# Fitting a minibinder to an aromatic patch on a Campylobacter beta-lactamase

A tryptophan sat in the middle of this site, on a helix it shared with two phenylalanines. Together they presented a broad, greasy surface, with charged residues around its edges. The target was a beta-lactamase from Campylobacter, possibly just one domain of it, and the binder was a helical miniprotein of 79 residues. Every structure and every binding outcome described here was predicted by computer rather than measured.

Target sequence: MHGGQGVEKDLIKAKELSSKACEKDTKLCFAQGWVELFNQNDILAQKLFYKSCQAGYYTDCNMAVDKNSKDQAMQLYLIKITQKNSQNQCQNSSNKQSFACHKASALSKEILKIQLKKISEKLLFTILI

Starting binder: QLSLREVFKDPDDRAAYLRARRLADEFLDTGNVTREEAIDFLEDFYEQSKQAKTPAVAERWRDLGADFAGFFGEVLARQ

Predicted starting complex, target first:
Amino acid sequence: MHGGQGVEKDLIKAKELSSKACEKDTKLCFAQGWVELFNQNDILAQKLFYKSCQAGYYTDCNMAVDKNSKDQAMQLYLIKITQKNSQNQCQNSSNKQSFACHKASALSKEILKIQLKKISEKLLFTILI
Amino acid sequence: QLSLREVFKDPDDRAAYLRARRLADEFLDTGNVTREEAIDFLEDFYEQSKQAKTPAVAERWRDLGADFAGFFGEVLARQ
């Protein structure tokens, strides 16, 4: 039971609580980011995750990635900082099957995929010229 | 407003959702909540909503995720 009450289906209250948390402490904007993401407000969610990332909360920096942006350097930065954070948590964990370890592995694969795509595009461009 | 039986017609799927909701409630009630553990719940709820077989199932997982995120944000803000 959450604070004497169970988890309640009250979207308005969830938005109010998470908004207040973000206003009180910018590192907590990730919580509002998740609320907005679940409400399918992807653009606002991305901005909120970026705010908490800039404030030093690195667990969810990858959630700030703007898929429609051409700024691949920013995308890699956000993913790499998240991967480093998850890798550190995994290395400090006694449970190597923890979520942090799985997340670190998944993000490493994502980084490699982006880097390989860049190499593939450069190779294609070189061939065509 | 559809009942859980109408949304989760497979009894195993319904039980899994109810277990997830119960665990999330218990996790928040213990006061022993780390940010990493809360993110595990949120990412699982998000993945469940994306893999949902119907829009109604997806909505139930999104509602659980939003409620959990909002209350977790409040818990952290009090500290």
């Amino acid at each position: 039971m959450h604070g004497g009450q169970g988890v309640e289906k009250d979207l308005i209250k969830a938005k109010e609580l998470s908004s207040k948390a973000c206003e009180k402490d910018t590192k907590l904007c990730f919580a509002q980011g998740w609320v907005e993401l679940f409400n399918q407000n992807d653009i606002l969610a991305q901005k909120l995750f970026y705010k908490s990332c800039q404030a030093g909360y690195y667990t969810d920096c990858n959630m700030a990635v703007d898929k429609n942006s051409k700024d691949q350097a920013m995308q890699l930065y956000l993913i790499k900082i998240t991967q480093k954070n998850s890798q550190n948590q995994c290395q400090n964990s006694s449970n190597k099957q923890s979520f942090a370890c799985h997340k670190a592995s998944a993000l490493s694969k994502e980084i490699l995929k982006i880097q390989l795509k860049k190499i593939s595009e450069k190779l294609l461009f070189t061939i065509l010229i | 407003q559809l009942s859980l039986r109408e949304v989760f017609k497979d009894p195993d799927d319904r039980a899994a959702y109810l277990r997830a909701r119960r665990l999330a409630d218990e996790f928040l009630d213990t006061g022993n909540v780390t940010r990493e553990e809360a993110i595990d719940f949120l990412e699982d709820f998000y993945e469940q909503s994306k893999q949902a077989k119907t829009p109604a199932v997806a909505e139930r997982w999104r509602d659980l995720g939003a409620d959990f995120a909002g209350f977790f944000g409040e818990v952290l803000a009090r500290q």

In the starting model, the binder's second helix lay across the target's Trp34, Phe38 and Phe30. Its third helix ran between those rings and the target's first helix. Each round made one mutation in the current lead, the best design up to that point.

## The target's N-terminus and first helix

Round 1 made D25I in the binder's first helix, where Asp25 had only grazed the target's Met1. The mutant underperformed the starting design in silico and was dropped. Ile25 found no lasting contact with the target, so the swap may simply have left a greasy side chain in water, where a charged one had been comfortable.

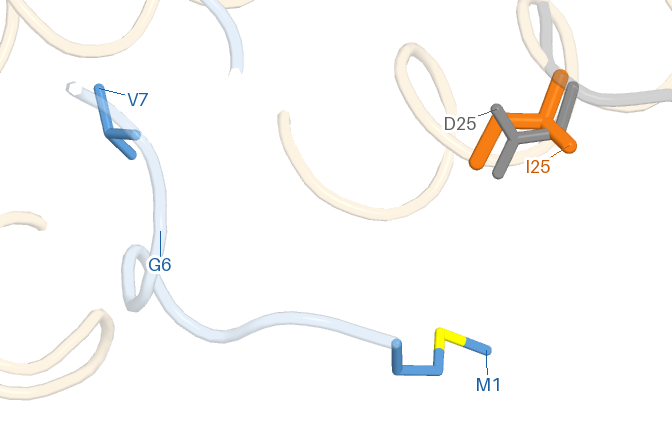
D25I near the target's Met1, Gly6 and Val7, with the old side chain in gray, the new one in orange and target residues in blue. Throughout, dashed lines are the polar contacts of just the one model drawn; a bond that most other predictions lack is treated as absent in the text.

G70I, in round 2, changed a glycine in the binder's third helix that lightly brushed the target's Ala14, Leu17, Ser18 and Val35. Predicted binding was greatly reduced, and the starting design remained the lead. The mutant could not be placed on the target with confidence. A glycine near so many residues often marks a spot where helices approach closely, and isoleucine probably did not fit.

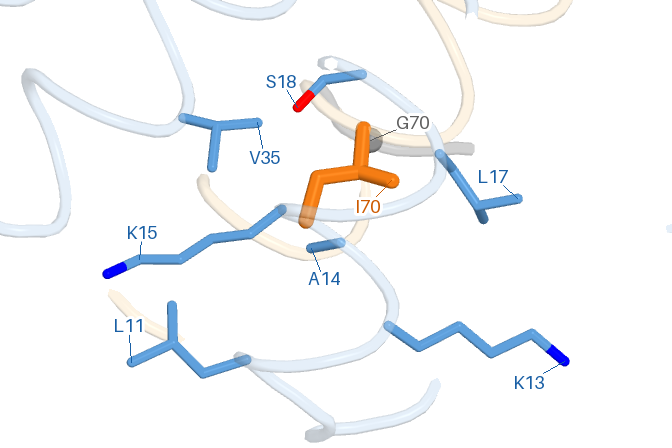
G70I laid onto the current lead's pose, with the target's Ala14, Leu17, Ser18 and Val35.

## The aromatic rings: Trp34, Phe38 and Phe99

Round 3 brought L42I to the binder's second helix, where Leu42 rested against the target's Trp34 and Phe38. The result was a predicted gain, and this design became the current lead. Ile42 touched the same rings, but contacts shifted elsewhere. The binder's Asp63 met the target's Val7, and its Ala66 met Phe38. Meanwhile, binder Glu36 lost its hydrogen bond to target Gln89, and binder Ala69 eased away from Trp34 and Val35. Isoleucine is the same size as leucine but branches closer to the backbone, which may have let the helices settle differently.

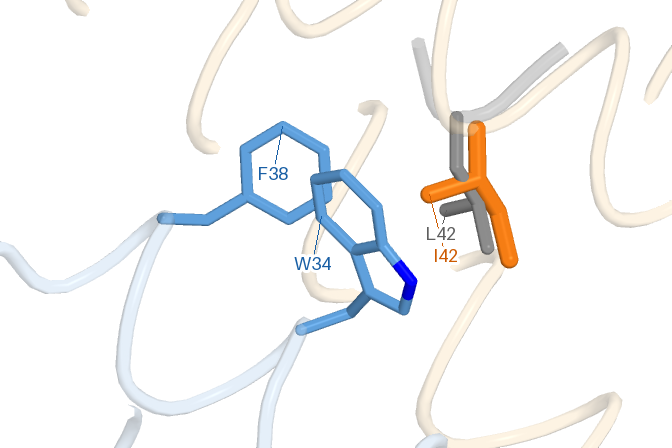
L42I beside the target's Trp34 and Phe38.

In round 4, A69I enlarged the binder's Ala69, now only in slight contact with the target's Ala31, Trp34 and Val35. It was predicted to be very harmful and was discarded. No reliable binding arrangement emerged, which suggests that the space beside the tryptophan could hold a methyl group but not a branched chain.

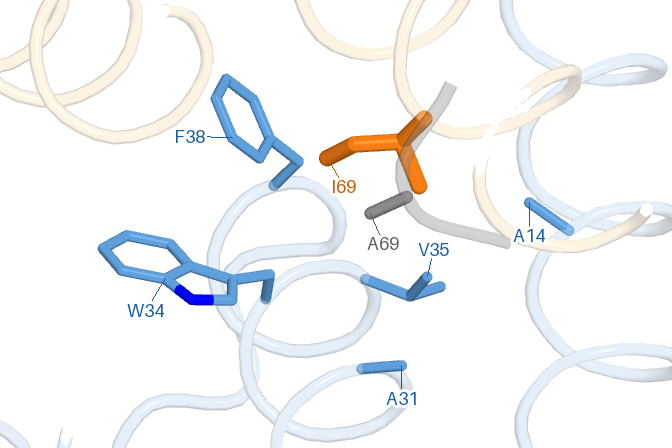
A69I among the target's Ala31, Trp34, Val35 and Phe38.

Round 5 tested D40M at a second-helix aspartate that leaned on the target's Phe99. Predicted binding was essentially unchanged, and the lead kept Asp40. Methionine touched the same ring. Elsewhere, the binder's Arg21 formed a salt bridge with the target's Glu8, its Glu36 hydrogen-bonded to the backbone of Ala100, and its Ile39 reached Phe99, while its Asp63 left Val7. These changes brought no net advantage, and the contacts do not show why.

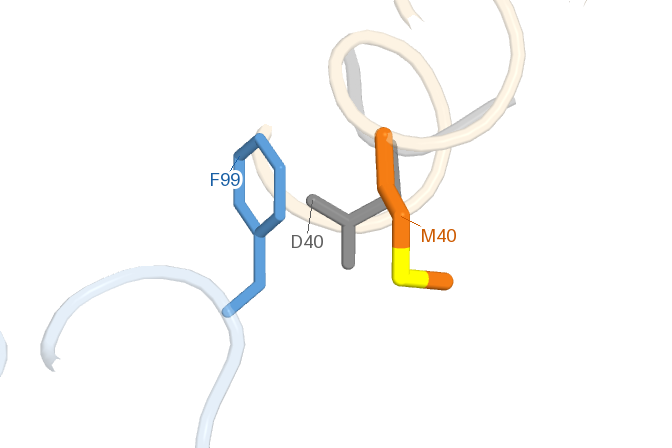
D40M next to the target's Phe99.

Round 6 introduced G65I in the binder's third helix, where Gly65 just skimmed the target's Phe38. This variant scored far below the current lead in the predictions and was set aside. Its position on the target was too uncertain to read contacts from. The ring probably lay close to the binder's backbone here, so the lack of a side chain may have been what let the surfaces meet.

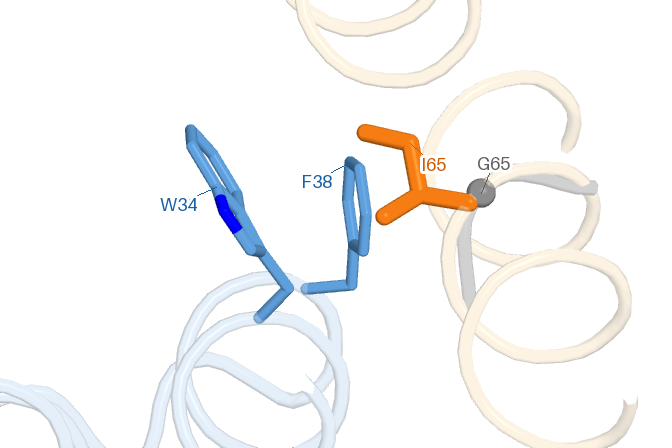
G65I laid onto the current lead's pose, with the target's Trp34 and Phe38.

## Along the rim: Asp10, Met1, Lys24 and the exposed rings

D67I came in round 7. In the current lead, the binder's Asp67 sat close to the target's Asp10, putting two negative charges side by side. Predicted binding was improved, and the design carrying both L42I and D67I took over as lead. Ile67 nestled against the target's Met1, Asp10 and Leu11. The mutation probably both removed a repulsion and supplied a hydrophobic partner for the methionine and leucine, though this round could not separate the two effects. Unlike positions 65, 69 and 70 on the same helix, this one appeared to have room for isoleucine.

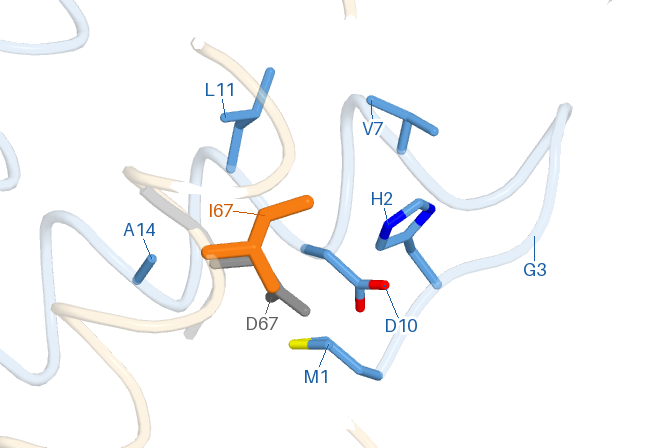
D67I with the target's Met1, Val7, Asp10 and Leu11.

Round 8 made A24S in the binder's first helix, at an alanine that had only fleeting contact with the target's Met1. It was predicted to be harmless but no better, so Ala24 stayed. Serine made no persistent contact, and the target's Phe30 traded the binder's Ile39 for its Phe72. The hydroxyl apparently had no partner on the target.

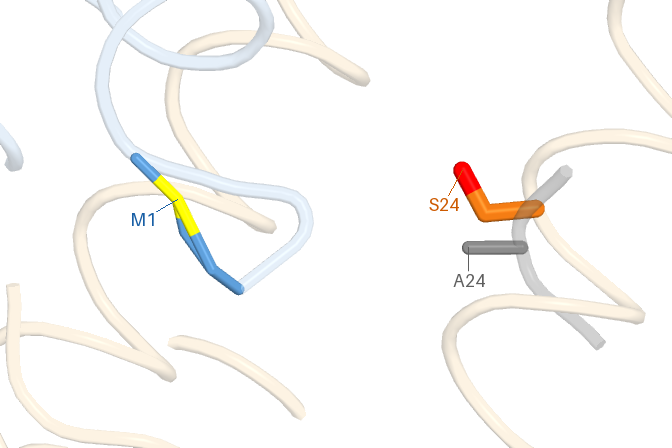
A24S near the target's Met1.

Round 9 returned to the binder's Asp40, still against the target's Phe99, with D40W. The variant performed about level with the current lead in silico and was not kept. Trp40 lay against Phe99 too. Since aspartate, methionine and tryptophan all fared alike, this contact was probably exposed enough for size and charge to matter little.

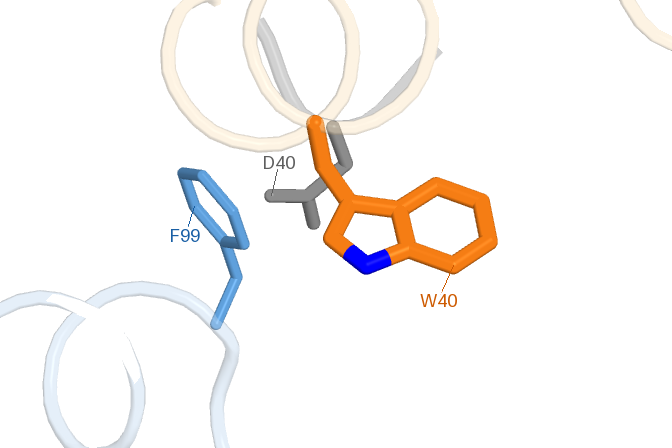
D40W next to the target's Phe99.

In round 10, A77E altered the far end of the binder's third helix. Ala77 had touched the target's Ala21 and made a backbone hydrogen bond with Lys24. There was neither a predicted gain nor a loss, and the lead stood. Glu77 lay against the target's Ala21, Lys24 and Leu28 and formed a salt bridge with the lysine, while the binder's Phe72 picked up Phe30. Exposed salt bridges often add little because water already satisfies both charges, which may have been the case here.

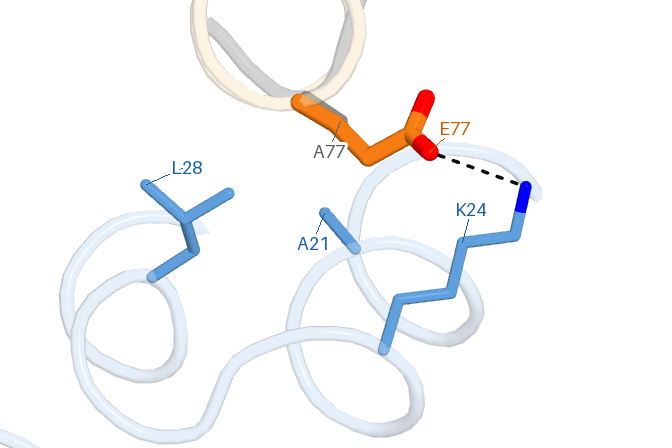
A77E with the target's Ala21, Lys24 and Leu28.

F45Y, in round 11, added a hydroxyl to a second-helix ring that rested on the target's Phe38. Predicted binding stayed about the same, and Phe45 was retained. Tyrosine preserved the contact, and the binder's Phe72 again met the target's Phe30. The shared aromatic ring presumably did the work, with the hydroxyl neither clashing nor helping.

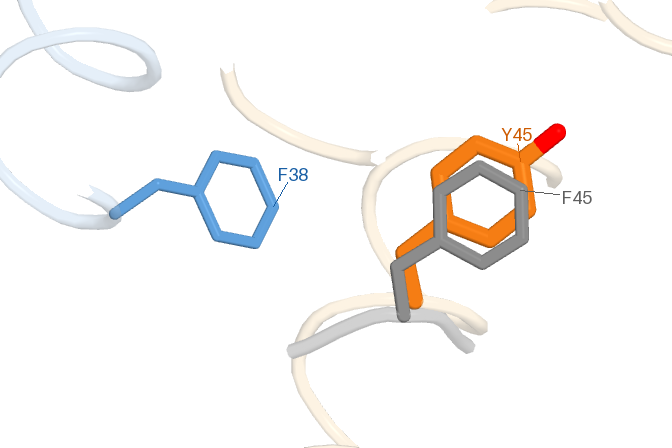
F45Y beside the target's Phe38.

## The outskirts: Met1, Val7 and Leu28

Round 12 tried R21L in the binder's first helix, where Arg21 lightly brushed the target's Met1 and Gly3. The mutation was predicted to be neutral and was not carried forward. Leucine held no regular contact with the target, although the binder's Ile39 gained one with Tyr57. Losing the arginine seemed to cost little, as expected for a residue on the fringe.

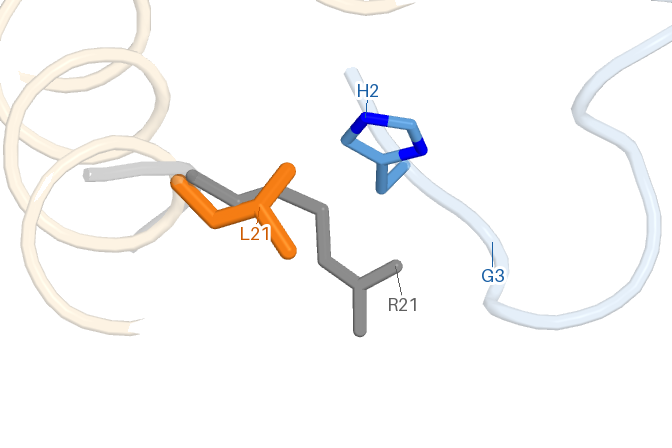
R21L near the target's His2 and Gly3.

Round 13 replaced the same loosely engaged arginine through R21H. This version also matched the current lead in silico without displacing it. His21 settled against the target's Met1, and Phe30 exchanged the binder's Ile39 for its Phe72. Three quite different side chains had now given similar results, suggesting that little depended on position 21.

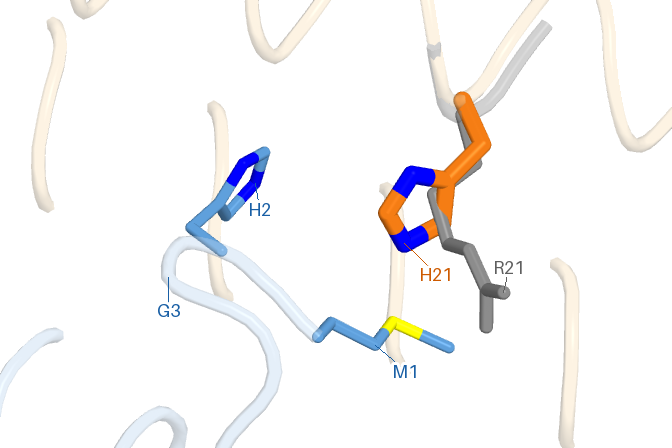
R21H near the target's Met1, His2 and Gly3.

Q1R, in round 14, changed the binder's first residue, a loop glutamine that just reached the target's Gly4. Predicted binding did not shift appreciably, so Gln1 remained. Arg1 lay against the target's Val7, while the binder's Leu28 lost touch with Met1. Chain ends tend to be mobile, and contacts made there may be worth little.

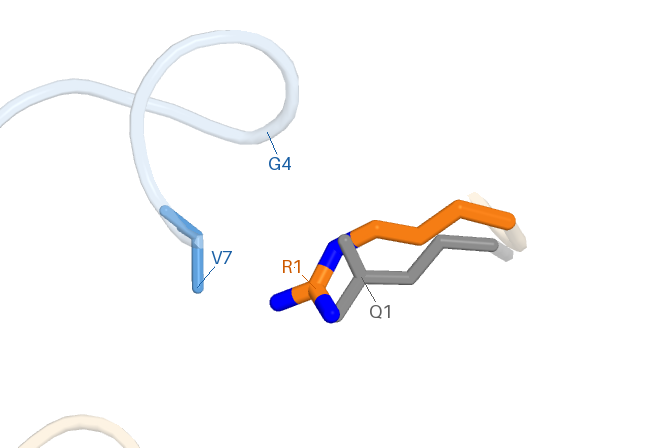
Q1R with the target's Gly4 and Val7.

Round 15 made D63W in the binder's third helix, where Asp63 sat against the target's Val7 and Leu11. It scored on a par with the current lead in the predictions and was not adopted. Trp63 touched the same residues, and the binder's Tyr46 gained a contact with the target's Met63. A large hydrophobic ring would seem to suit valine and leucine better than an acid does, and the contacts do not explain the tie.

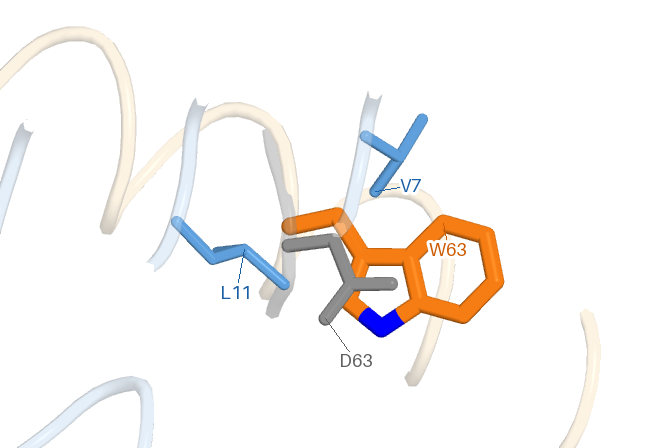
D63W with the target's Val7 and Leu11.

In round 16, L76A trimmed a third-helix leucine that lay against the target's Leu28 and Phe30. The change was predicted to be harmless, with no benefit, and the lead kept Leu76. Ala76 still touched the target's Leu28 but no longer reached Phe30, and the binder's own Leu28 lost its contact with Met1. The binder's Phe72 met Phe30 instead, which may have compensated for the smaller side chain.

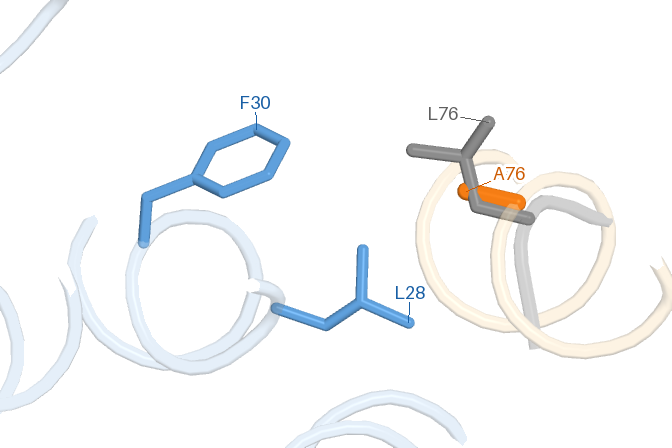
L76A with the target's Leu28 and Phe30.

## The interface as a whole

The best design was the lead from round 7, carrying L42I and D67I. It far outperformed the starting binder in silico, and its interface was predicted with confidence.

Final binder: QLSLREVFKDPDDRAAYLRARRLADEFLDTGNVTREEAIDFIEDFYEQSKQAKTPAVAERWRDLGAIFAGFFGEVLARQ

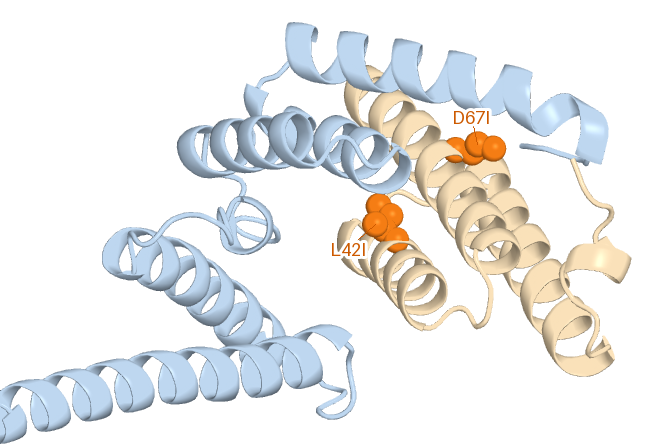
The final complex, with the target in pale blue, the binder in pale orange and the side chains that differ from the start as orange spheres.

The predictions favored a close hydrophobic fit over the target's Trp34 and Phe38. On the binder, that meant isoleucine rather than leucine at position 42 and an aromatic ring at 45, where phenylalanine and tyrosine served equally. Against the target's first helix, they favored a hydrophobic residue at binder position 67 over an acid facing Asp10.

Other binder residues supported the modelled interface but were never mutated, so their preferences remained untested. Tyr46 covered the target's Trp34, Leu37 and Phe38, Ile39 met Phe30 and Thr59, and Phe71 lay along the first helix. Glu43 touched Trp34 and Phe99 and formed a salt bridge with Lys103, though it also sat near the like-charged Asp60.

Binder positions 1, 21, 24, 40, 63, 76 and 77 tolerated the substitutions tried, but extra contacts there brought no predicted gain. The changes to avoid, according to the predictions, were a hydrophobic replacement for Asp25 and, above all, added bulk at Gly65, Ala69 and Gly70. Those three positions appeared to need very small residues so that the binder's third helix could lie close against the target.